# Fitting an antibody to a charged and aromatic surface

The target, a replication protein from Bacilli, presents a site where acidic and basic side chains lie among aromatic rings. Burying a charge costs it its water, so a binder must supply polar partners while also fitting nonpolar surface against the rings.

Target sequence: MSSLLIDEHPLVVLPSLAKEIGLNEAIMLQQIHFWISKRKHFEDGRYWVYNSYDSWAEQFPFWSKSTIIRILKRLEDRGLIESGNYNRLKIDNTKWYTVNYVKVSELPRKNTPSSQVE

Starting antibody Fv: VH: QVHLVQSGAEVKEPGSSVTVSCKASGGTFNDYLFSWVRQAPGQGLEWMGGINPRSGSTTSAQRFQGRVTFTADESTTTVYMDLSSLRSDDTAVYYCAREYGGPPGRSSSLSSEERLSWGQGTLVTVSS VL: EIVMTQSPATLSLSSGERATLSCRASRSVYWSVAWYQQKPGQAPRLLIYDASKRATGFSARFAGSGSGTEFTLTISSLQSEDSAIYYCQQDFGIPPWTFGQGTKVEIK

Co-folded model of the target and the binder:
């Protein structure tokens, strides 16, 4: 028997991260980390993922495009992600994303009691 | 259908240069990472380098640095490898290959050929 | 650079036998391993990606496994059309994305 209720690729929720930065932000941050861990795009000494809001919406069909934009902005405003543009063509507006792992490591979730479920 | 079609076989003299082309069809050209791999007669596969057309960034294996150039032309969906100062030990079949590296929402629905495919190979013979 | 070491160099088996091909990385490549099948005069074909995911067009007889530094390709019941050279490749991190030297599988 599958451990999943339905047969699909699940998203990952890290509870202490979600408590610290918000549920939506934690889901998105973890997904950005997942894609850059594939290490396909290396620019300026860092790994990136490039994407469009429509493609983000395909991964998160329960969010509107405006919600996705807001989540990404909140993550960037907190310094947890960075956006960039490594597109060769100036008319190419595709955004590139990476995680600021130093800032993530500074989050206070490390002070959370050990893994007791509430 | 996803296809990589390479230019035809070449016979070259030592010291000359060769350009091998690789025309891609299917998918969005700038969503792929392109690699060049060669195989000397009776030998294994050797990664030479590649290009990310979206950024224009290139890489090459250290042994080819200074002799190899990779370029891409989005308007013709074609990538090129230029290898200069040819020697007899450059005799090989040269393959282009491409791997999907674009927006992640598509990657889980790709066929195997859309995910990664190889060209048919181009034999380059350097007379000694 | 990451060195990929395949063993054995040649695997000679009878039809119907189980073939086991090994690939070892000089350091962790996580799951970033592909396997290719190459028949004489042909380009390589993608067989396995992400260590364990089988490419379309290949029988369920082919199975990939492993992570980190140790990877295995298994052919559960060897058939004559499986005679080929099999290469593993890592595509972890920064190039070069190196290949193993290959394992030749042949039918006795």
């Amino acid at each position: 028997m599958s451990s999943l209720l339905i047969d699909e690729h699940p998203l990952v929720v890290l509870p202490s991260l979600a408590k610290e930065i918000g549920l939506n932000e934690a889901i998105m941050l973890q997904q950005i980390h997942f894609w850059i861990s594939k290490r396909k795009h290396f620019e300026d000494g860092r790994y990136w993922v490039y994407n469009s809001y429509d493609s983000w919406a395909e991964q998160f069909p329960f969010w509107s495009k405006s919600t996705i934009i807001r989540i990404l902005k909140r993550l960037e405003d907190r310094g947890l992600i960075e956006s960039g543009n490594y597109n060769r063509l100036k008319i190419d507006n595709t955004k590139w994303y990476t995680v600021n792992y130093v800032k993530v490591s500074e989050l206070p979730r490390k002070n959370t009691p050990s893994s007791q479920v509430e | 259908q996803v296809h990589l079609v390479q230019s035809g076989a070449e016979v070259k003299e030592p010291g000359s240069s060769v350009t091998v082309s690789c025309k891609a069809s299917g998918g969005t050209f700038n969503d792929y990472l392109f690699s060049w791999v060669r195989q000397a007669p009776g030998q294994g596969l050797e990664w030479m380098g590649g290009i990310n057309p979206r950024s224009g960034s290139t890489t090459s294996a250290q042994r080819f640095q200074g002799r190899v150039t990779f370029t891409a032309d989005e308007s013709t969906t074609t990538v090129y490898m230029d290898l200069s100062s040819l020697r007899s030990d450059d005799t090989a079949v040269y393959y282009c290959a491409r791997e999907y590296g674009g927006p992640p929402g598509r990657s889980s629905s790709l066929s195997s050929e859309e995910r990664l495919s190889w060209g048919q190979g181009t034999l380059v013979t350097v007379s000694s | 650079e990451i060195v990929m070491t395949q063993s054995p160099a040649t695997l000679s088996l009878s039809s119907g036998e189980r073939a086991t091909l090994s690939c070892r990385a000089s350091r962790s490549v996580y799951w970033s391993v592909a396997w290719y099948q190459q028949k004489p005069g042909q380009a390589p074909r993608l067989l396995i990606y992400d260590a364990s995911k089988r490419a379309t067009g290949f029988s369920a007889r082919f199975a990939g496994s492993g992570s980190g530094t140790e990877f295995t390709l298994t052919i559960s019941s060897l058939q004559s059309e499986d005679s080929a050279i099999y290469y593993c490749q890592q595509d972890f991190g920064i190039p070069p994305w190196t290949f193993g030297q290959g394992t030749k599988v042949e039918i006795k």

All structures and binding effects here are computed, and none has been tested by experiment. Numbering runs sequentially along each chain, not by an antibody scheme. Antibody residues are labelled heavy-chain or light-chain, and unlabelled residues are the target's.

## CDR-H2 and the flanking loops

We begin with heavy-chain R54L+S55R. Heavy-chain R54 forms a salt bridge with D92, hydrogen-bonds to T94 and the R88 backbone, and lies against Y50 and W96. Heavy-chain S55 hydrogen-bonds to E43 beside Y86 and W96. The pair leaves the antibody a much weaker predicted binder, with no reliable pose. Leucine cannot replace the polar bonds, and arginine may crowd the serine's site.

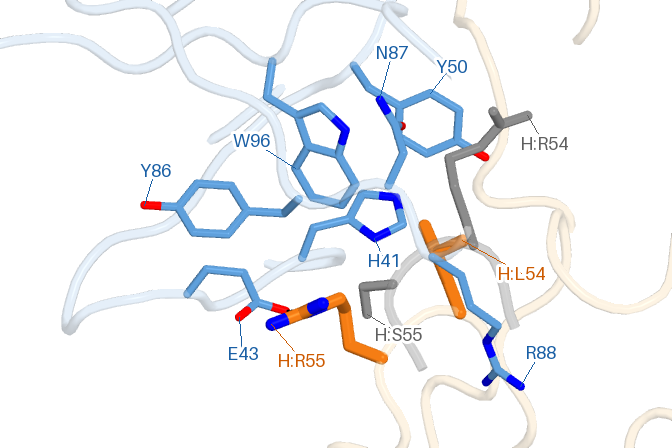
Heavy-chain R54L+S55R near E43, Y50, R88 and W96, with old side chains gray, new ones orange and target residues blue. Dashes in these pictures mark polar contacts in a single prediction; a bond that most other predictions lack is treated as absent in the text.

Next is heavy-chain P53I+R115Y with light-chain I94L. The proline grazes R88, the arginine has no steady partner, and the isoleucine contacts F42 and Y47. Relative to the running best, these make the predicted interaction stronger, and all are carried forward. Heavy-chain I53 hydrogen-bonds to R88 through its backbone, heavy-chain Y115 bonds to K40, and light-chain L94 rests against both rings. Removing a positive charge near K40 and restoring the backbone NH that proline lacks may both help.

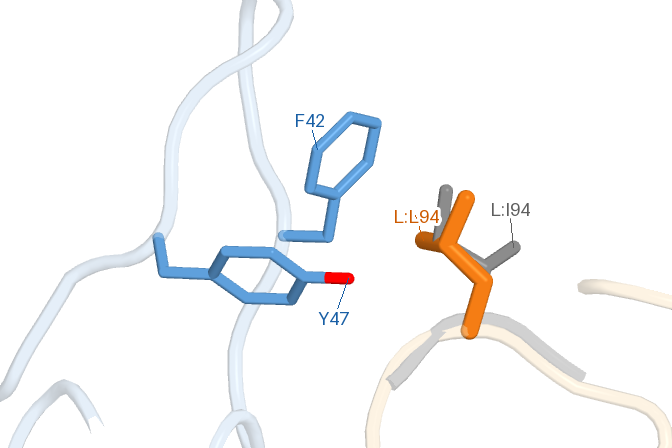
Light-chain I94L beside F42 and Y47.

## CDR-H3 and its neighbours

In heavy-chain P104I+R106Y, the proline sits against W35, V49 and N51, and the arginine brushes E58. The prediction: a better binder, which becomes the running best. Isoleucine additionally reaches W56 and Q59 and bonds to N51 through its backbone, while tyrosine finds no steady partner. The loop also forms backbone bonds to R39, so the gain has several possible sources.

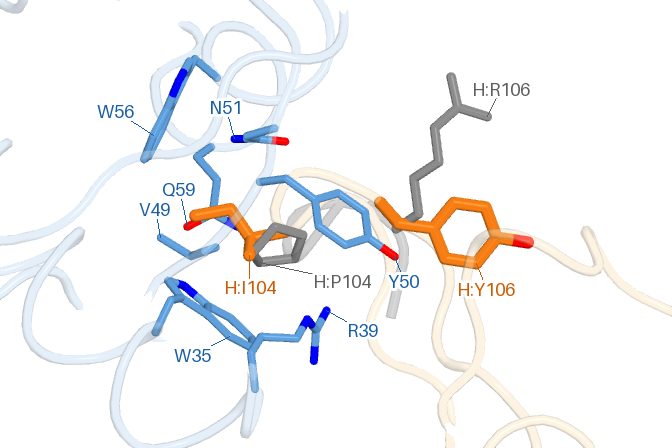
Heavy-chain P104I+R106Y with W35, V49, N51, W56 and Q59.

Heavy-chain N30S+D31Y alters CDR-H1, where the asparagine's backbone bonds to Y50 and the aspartate only skims that ring. Per the model, binding moves sharply downward. Both positions keep their relation to Y50, though contacts with H41, T94 and R39 disappear elsewhere. The local contacts do not explain so large a loss.

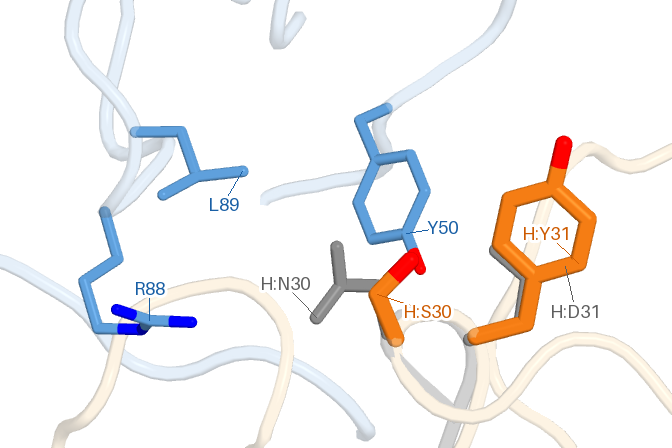
Heavy-chain N30S+D31Y near Y50, R88 and L89.

Heavy-chain S57G+G102S replaces a CDR-H2 serine bonded to E43 and a CDR-H3 glycine whose backbone bonds to R39. Here the substitutions greatly lower predicted binding. Both bonds vanish and the pose shifts. E43 loses a hydroxyl partner, and CDR-H3 may need a backbone shape that glycine adopts more easily than serine.

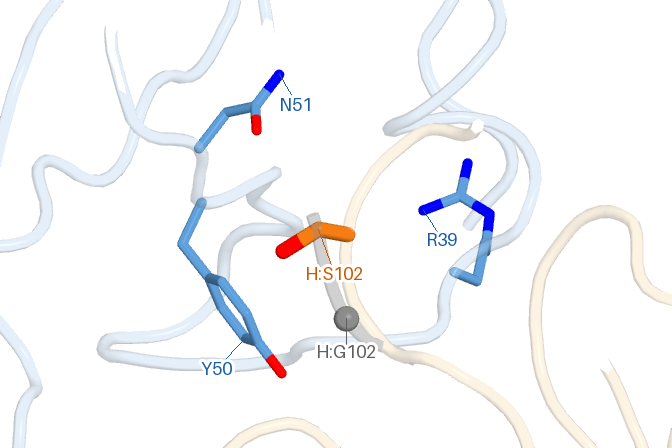
Heavy-chain G102S near R39, Y50 and N51.

Heavy-chain I104P restores the original proline, alongside light-chain G93S in CDR-L3. The isoleucine spans the patch from W35 to Q59, and the glycine just reaches Y47. The pair leaves the antibody a stronger predicted binder, and both are kept. Proline touches only W35, V49 and N51, and the serine has no steady contact, but heavy-chain Y106 now meets the target's S55 and heavy-chain Y100 regains a backbone bond to K40. Loop shape may matter more than one residue's reach.

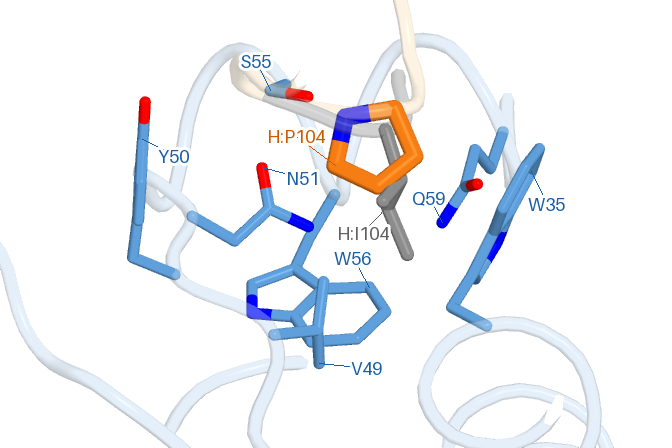
Heavy-chain I104P with W35, V49, N51, W56 and Q59.

## The rim from E43 to R88

Heavy-chain N52D+I53P changes an asparagine bonded to H41 and the isoleucine whose backbone bonds to R88. Relative to the running best, it makes the modelled interaction weaker. Aspartate keeps the H41 bond but brings negative charge close to E43, while proline loses the R88 bond. Either could be costly.

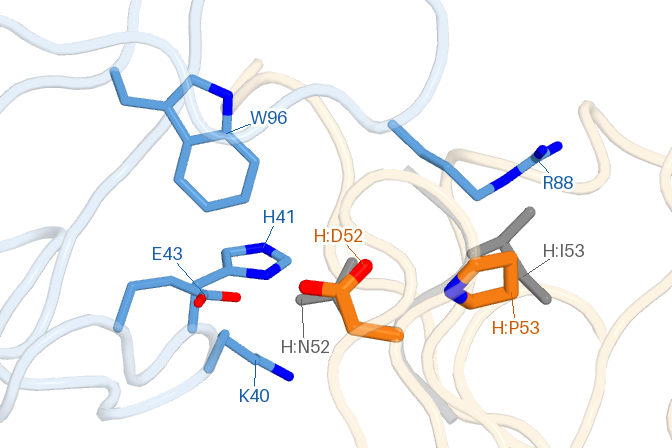
Heavy-chain N52D+I53P near H41, E43 and R88.

Now take heavy-chain S57T+P103A with light-chain F92L. The serine bonds to E43, the proline lies against Y50 and N51, and the phenylalanine against R39. The computed result: a worse binder. Threonine keeps the E43 bond, alanine gains backbone bonds to N51, S55 and Q59, and leucine moves to S37 and K38. However, the backbone bonds from heavy-chain N30 and G101 to Y50 are lost, which may outweigh the gains.

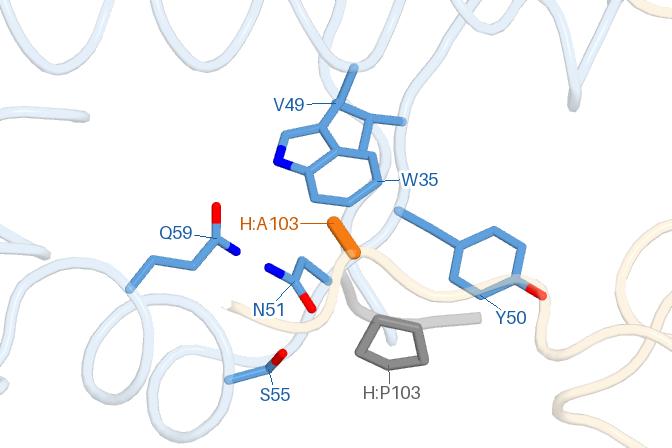
Heavy-chain P103A among W35, Y50, N51, S55 and Q59.

Heavy-chain N30Y comes with light-chain W31K. The asparagine bonds to Y50 and R88, whereas the tryptophan has no steady target contact. Per the model, binding moves downward. Tyrosine trades both bonds for contact with L89, probably a poor exchange. The new lysine finds no partner, and light-chain K53 now lies near the like-charged K38.

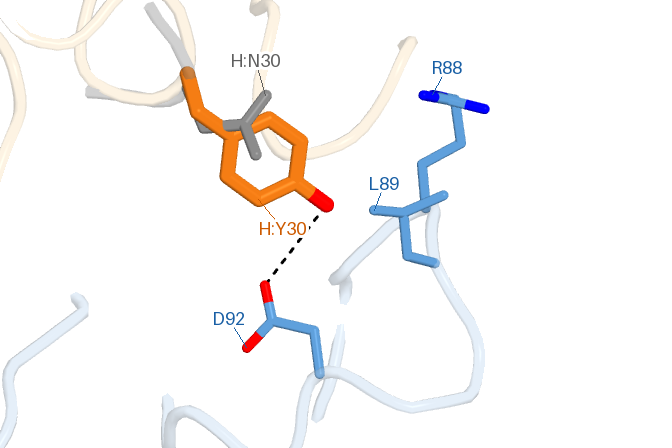
Heavy-chain N30Y near R88, L89 and D92.

Heavy-chain S55P+S57T+Y100D replaces both serines that bond to E43 and a tyrosine whose backbone bonds to K40. Here the substitutions lower expected binding. Aspartate preserves the K40 bond, but proline touches only W96 and threonine hardly reaches E43. Leaving that carboxylate without its hydroxyl partners is a plausible cause.

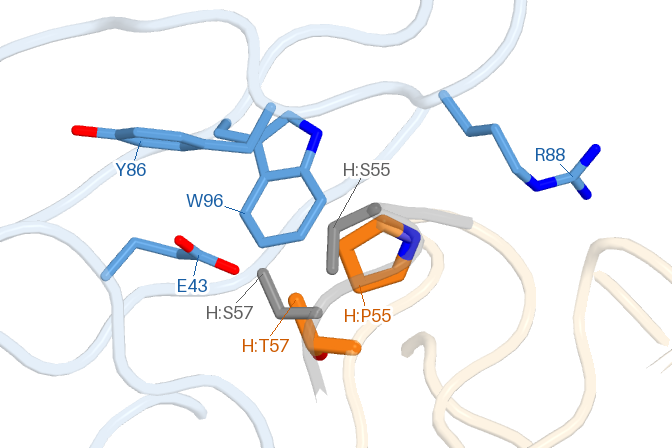
Heavy-chain S55P+S57T near E43, Y86 and W96.

In heavy-chain G56V with light-chain L94Y, the glycine grazes R88 and the leucine rests on F42. The pair leaves the antibody a weaker predicted binder. Valine makes fuller contact with R88, while tyrosine gives up F42 for a backbone bond with K38. The larger ring may fit the F42 surface poorly.

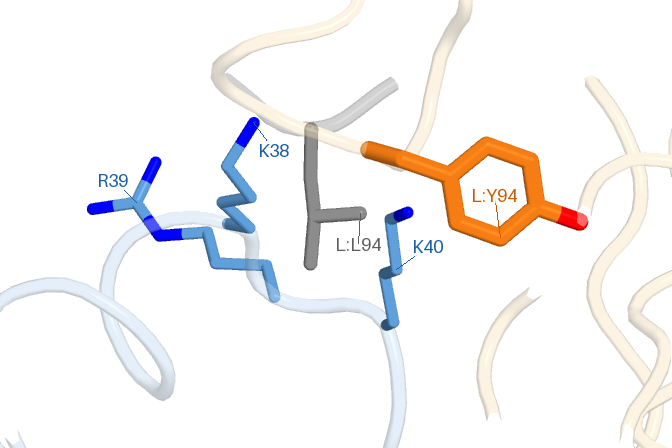
Light-chain L94Y near K38, R39 and K40, with the old binder laid onto the new pose.

Heavy-chain I53V+G56S+Y115W changes the isoleucine bonded to R88, the glycine skimming it, and the tyrosine bonded to K40. Relative to the running best, it makes the predicted interaction far weaker. Valine keeps the backbone bond and serine adds little, but tryptophan loses the K40 bond. Both replacements of heavy-chain G56 accompany losses, so this turn may also prefer glycine, though neither mutant isolates it.

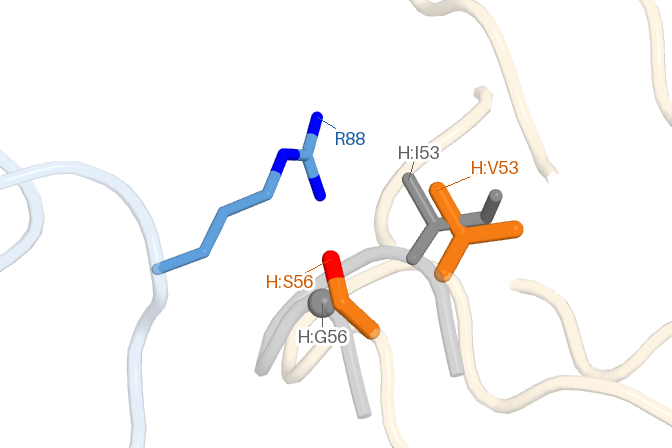
Heavy-chain I53V+G56S beside R88.

## Around W35, R39 and Y50

Heavy-chain P104S with light-chain F92W replaces the proline against W35, V49 and N51 and the phenylalanine against R39. The prediction: a worse binder. Serine keeps only a glancing contact with W35, tryptophan settles by F34, S37 and K38, and backbone bonds to Y50 are lost. A small polar residue probably covers the W35 patch poorly.

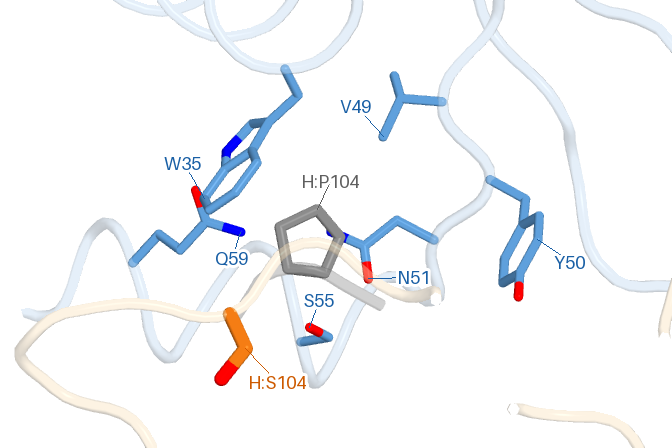
Heavy-chain P104S near W35, V49 and N51.

In heavy-chain D31R+R54G+G102S, the aspartate and glycine lightly touch Y50, while the arginine engages Y50, R88, D92, T94 and W96. Per the model, binding moves steeply downward. The pose shifts, and although heavy-chain R31 and S102 both engage Y50, heavy-chain G54 retains only the R88 backbone bond. Losing the arginine's network is a likely cause, but heavy-chain G102S has also accompanied a shifted pose before.

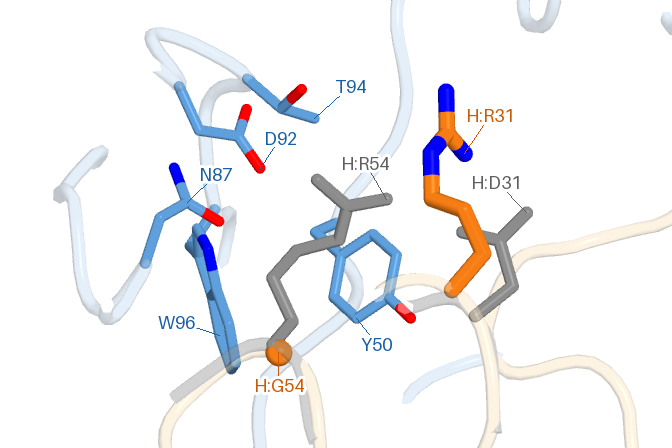
Heavy-chain R54G+D31R with Y50, D92, T94 and W96.

Heavy-chain S55A+Y100D revisits the serine that meets E43, Y86 and W96 and the tyrosine bonded to K40. Here the substitutions lower predicted binding by a wide margin. Alanine keeps only W96, and aspartate scarcely meets K40 despite their opposite charges. The missing hydroxyl may again matter, but both mutants that strip it while keeping a pose also carry heavy-chain Y100D, so the effects cannot be separated.

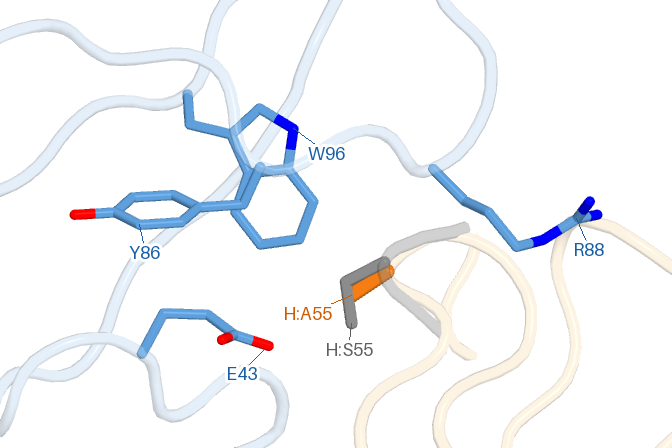
Heavy-chain S55A near E43, Y86 and W96.

Heavy-chain G101S comes with light-chain F92Y+L94I. The glycine's backbone bonds to H41 and Y50, the phenylalanine contacts R39, and the leucine contacts F42. Together they leave the antibody a weaker modelled binder. The light-chain replacements keep their partners and add contacts, whereas serine meets K40 and retains the H41 bond but loses Y50. A side chain here may displace the loop's backbone.

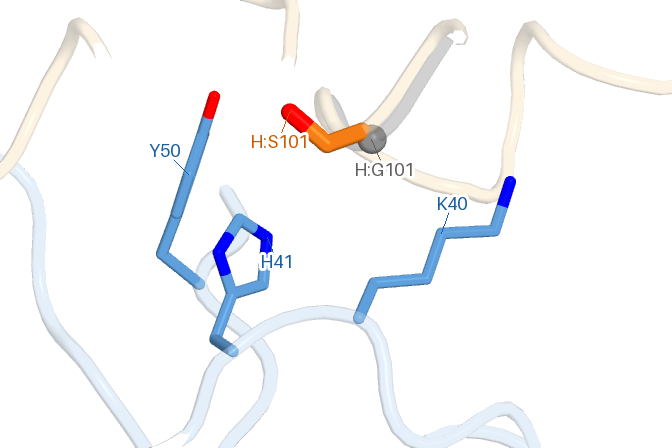
Heavy-chain G101S with K40, H41 and Y50.

Heavy-chain D31Y with light-chain F92W replaces the aspartate skimming Y50 and the phenylalanine against R39. Relative to the running best, the predicted interaction is neither clearly stronger nor weaker, and neither substitution is kept. Tyrosine still only skims Y50, while tryptophan stays against R39 and adds a backbone bond. This apparent tolerance casts suspicion on heavy-chain N30S and P104S in the earlier pairs, although effects can depend on context.

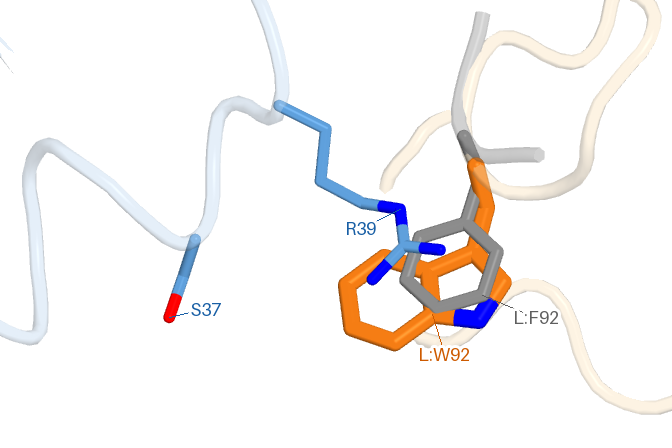
Light-chain F92W beside S37 and R39.

## What the target asks of a binder

The best design overall carries heavy-chain P53I+R106Y+R115Y and light-chain G93S+I94L. It is predicted to bind far better than the start, with a confidently modelled interface.

Final sequence: VH: QVHLVQSGAEVKEPGSSVTVSCKASGGTFNDYLFSWVRQAPGQGLEWMGGINIRSGSTTSAQRFQGRVTFTADESTTTVYMDLSSLRSDDTAVYYCAREYGGPPGYSSSLSSEEYLSWGQGTLVTVSS VL: EIVMTQSPATLSLSSGERATLSCRASRSVYWSVAWYQQKPGQAPRLLIYDASKRATGFSARFAGSGSGTEFTLTISSLQSEDSAIYYCQQDFSLPPWTFGQGTKVEIK

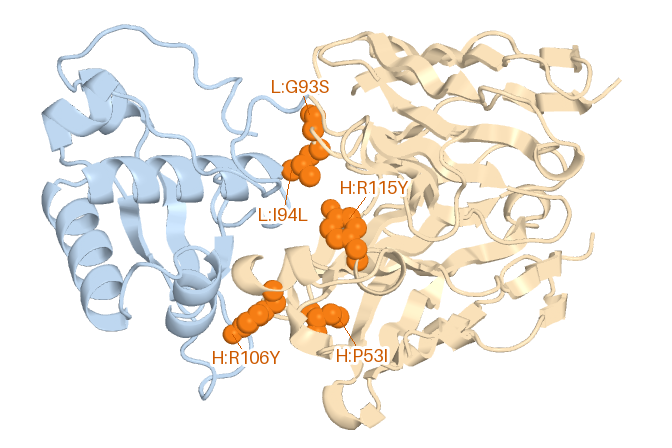
The final complex, with the target pale blue, the binder pale orange and side chains that differ from the start as orange spheres.

Because substitutions came in groups, preferences at single positions are inferences. In CDR-H2, the predictions favor heavy-chain R54, whose charge pairs with D92 while its long side chain lies against Y50 and W96. They favor small hydroxyls at heavy-chain 55 and 57 for E43, a neutral amide at heavy-chain 52 for H41, and a non-proline backbone at heavy-chain 53 for R88. Heavy-chain N30 supplies further bonds to Y50 and R88.

In CDR-H3, they favor glycines at heavy-chain 101 and 102, prolines at heavy-chain 103 and 104 against Y50 and W35, and tyrosines at heavy-chain 100, 106 and 115. Heavy-chain E74 and E99, never varied, pair with R88 and K40. The light chain appears best served by an aromatic at 92 against R39 and an aliphatic residue at 94 against F42.

The predictions disfavor adding negative charge beside E43, removing its hydroxyl partners, giving side chains to the heavy-chain loop glycines, and trading backbone bonds to Y50 for extra contacts elsewhere.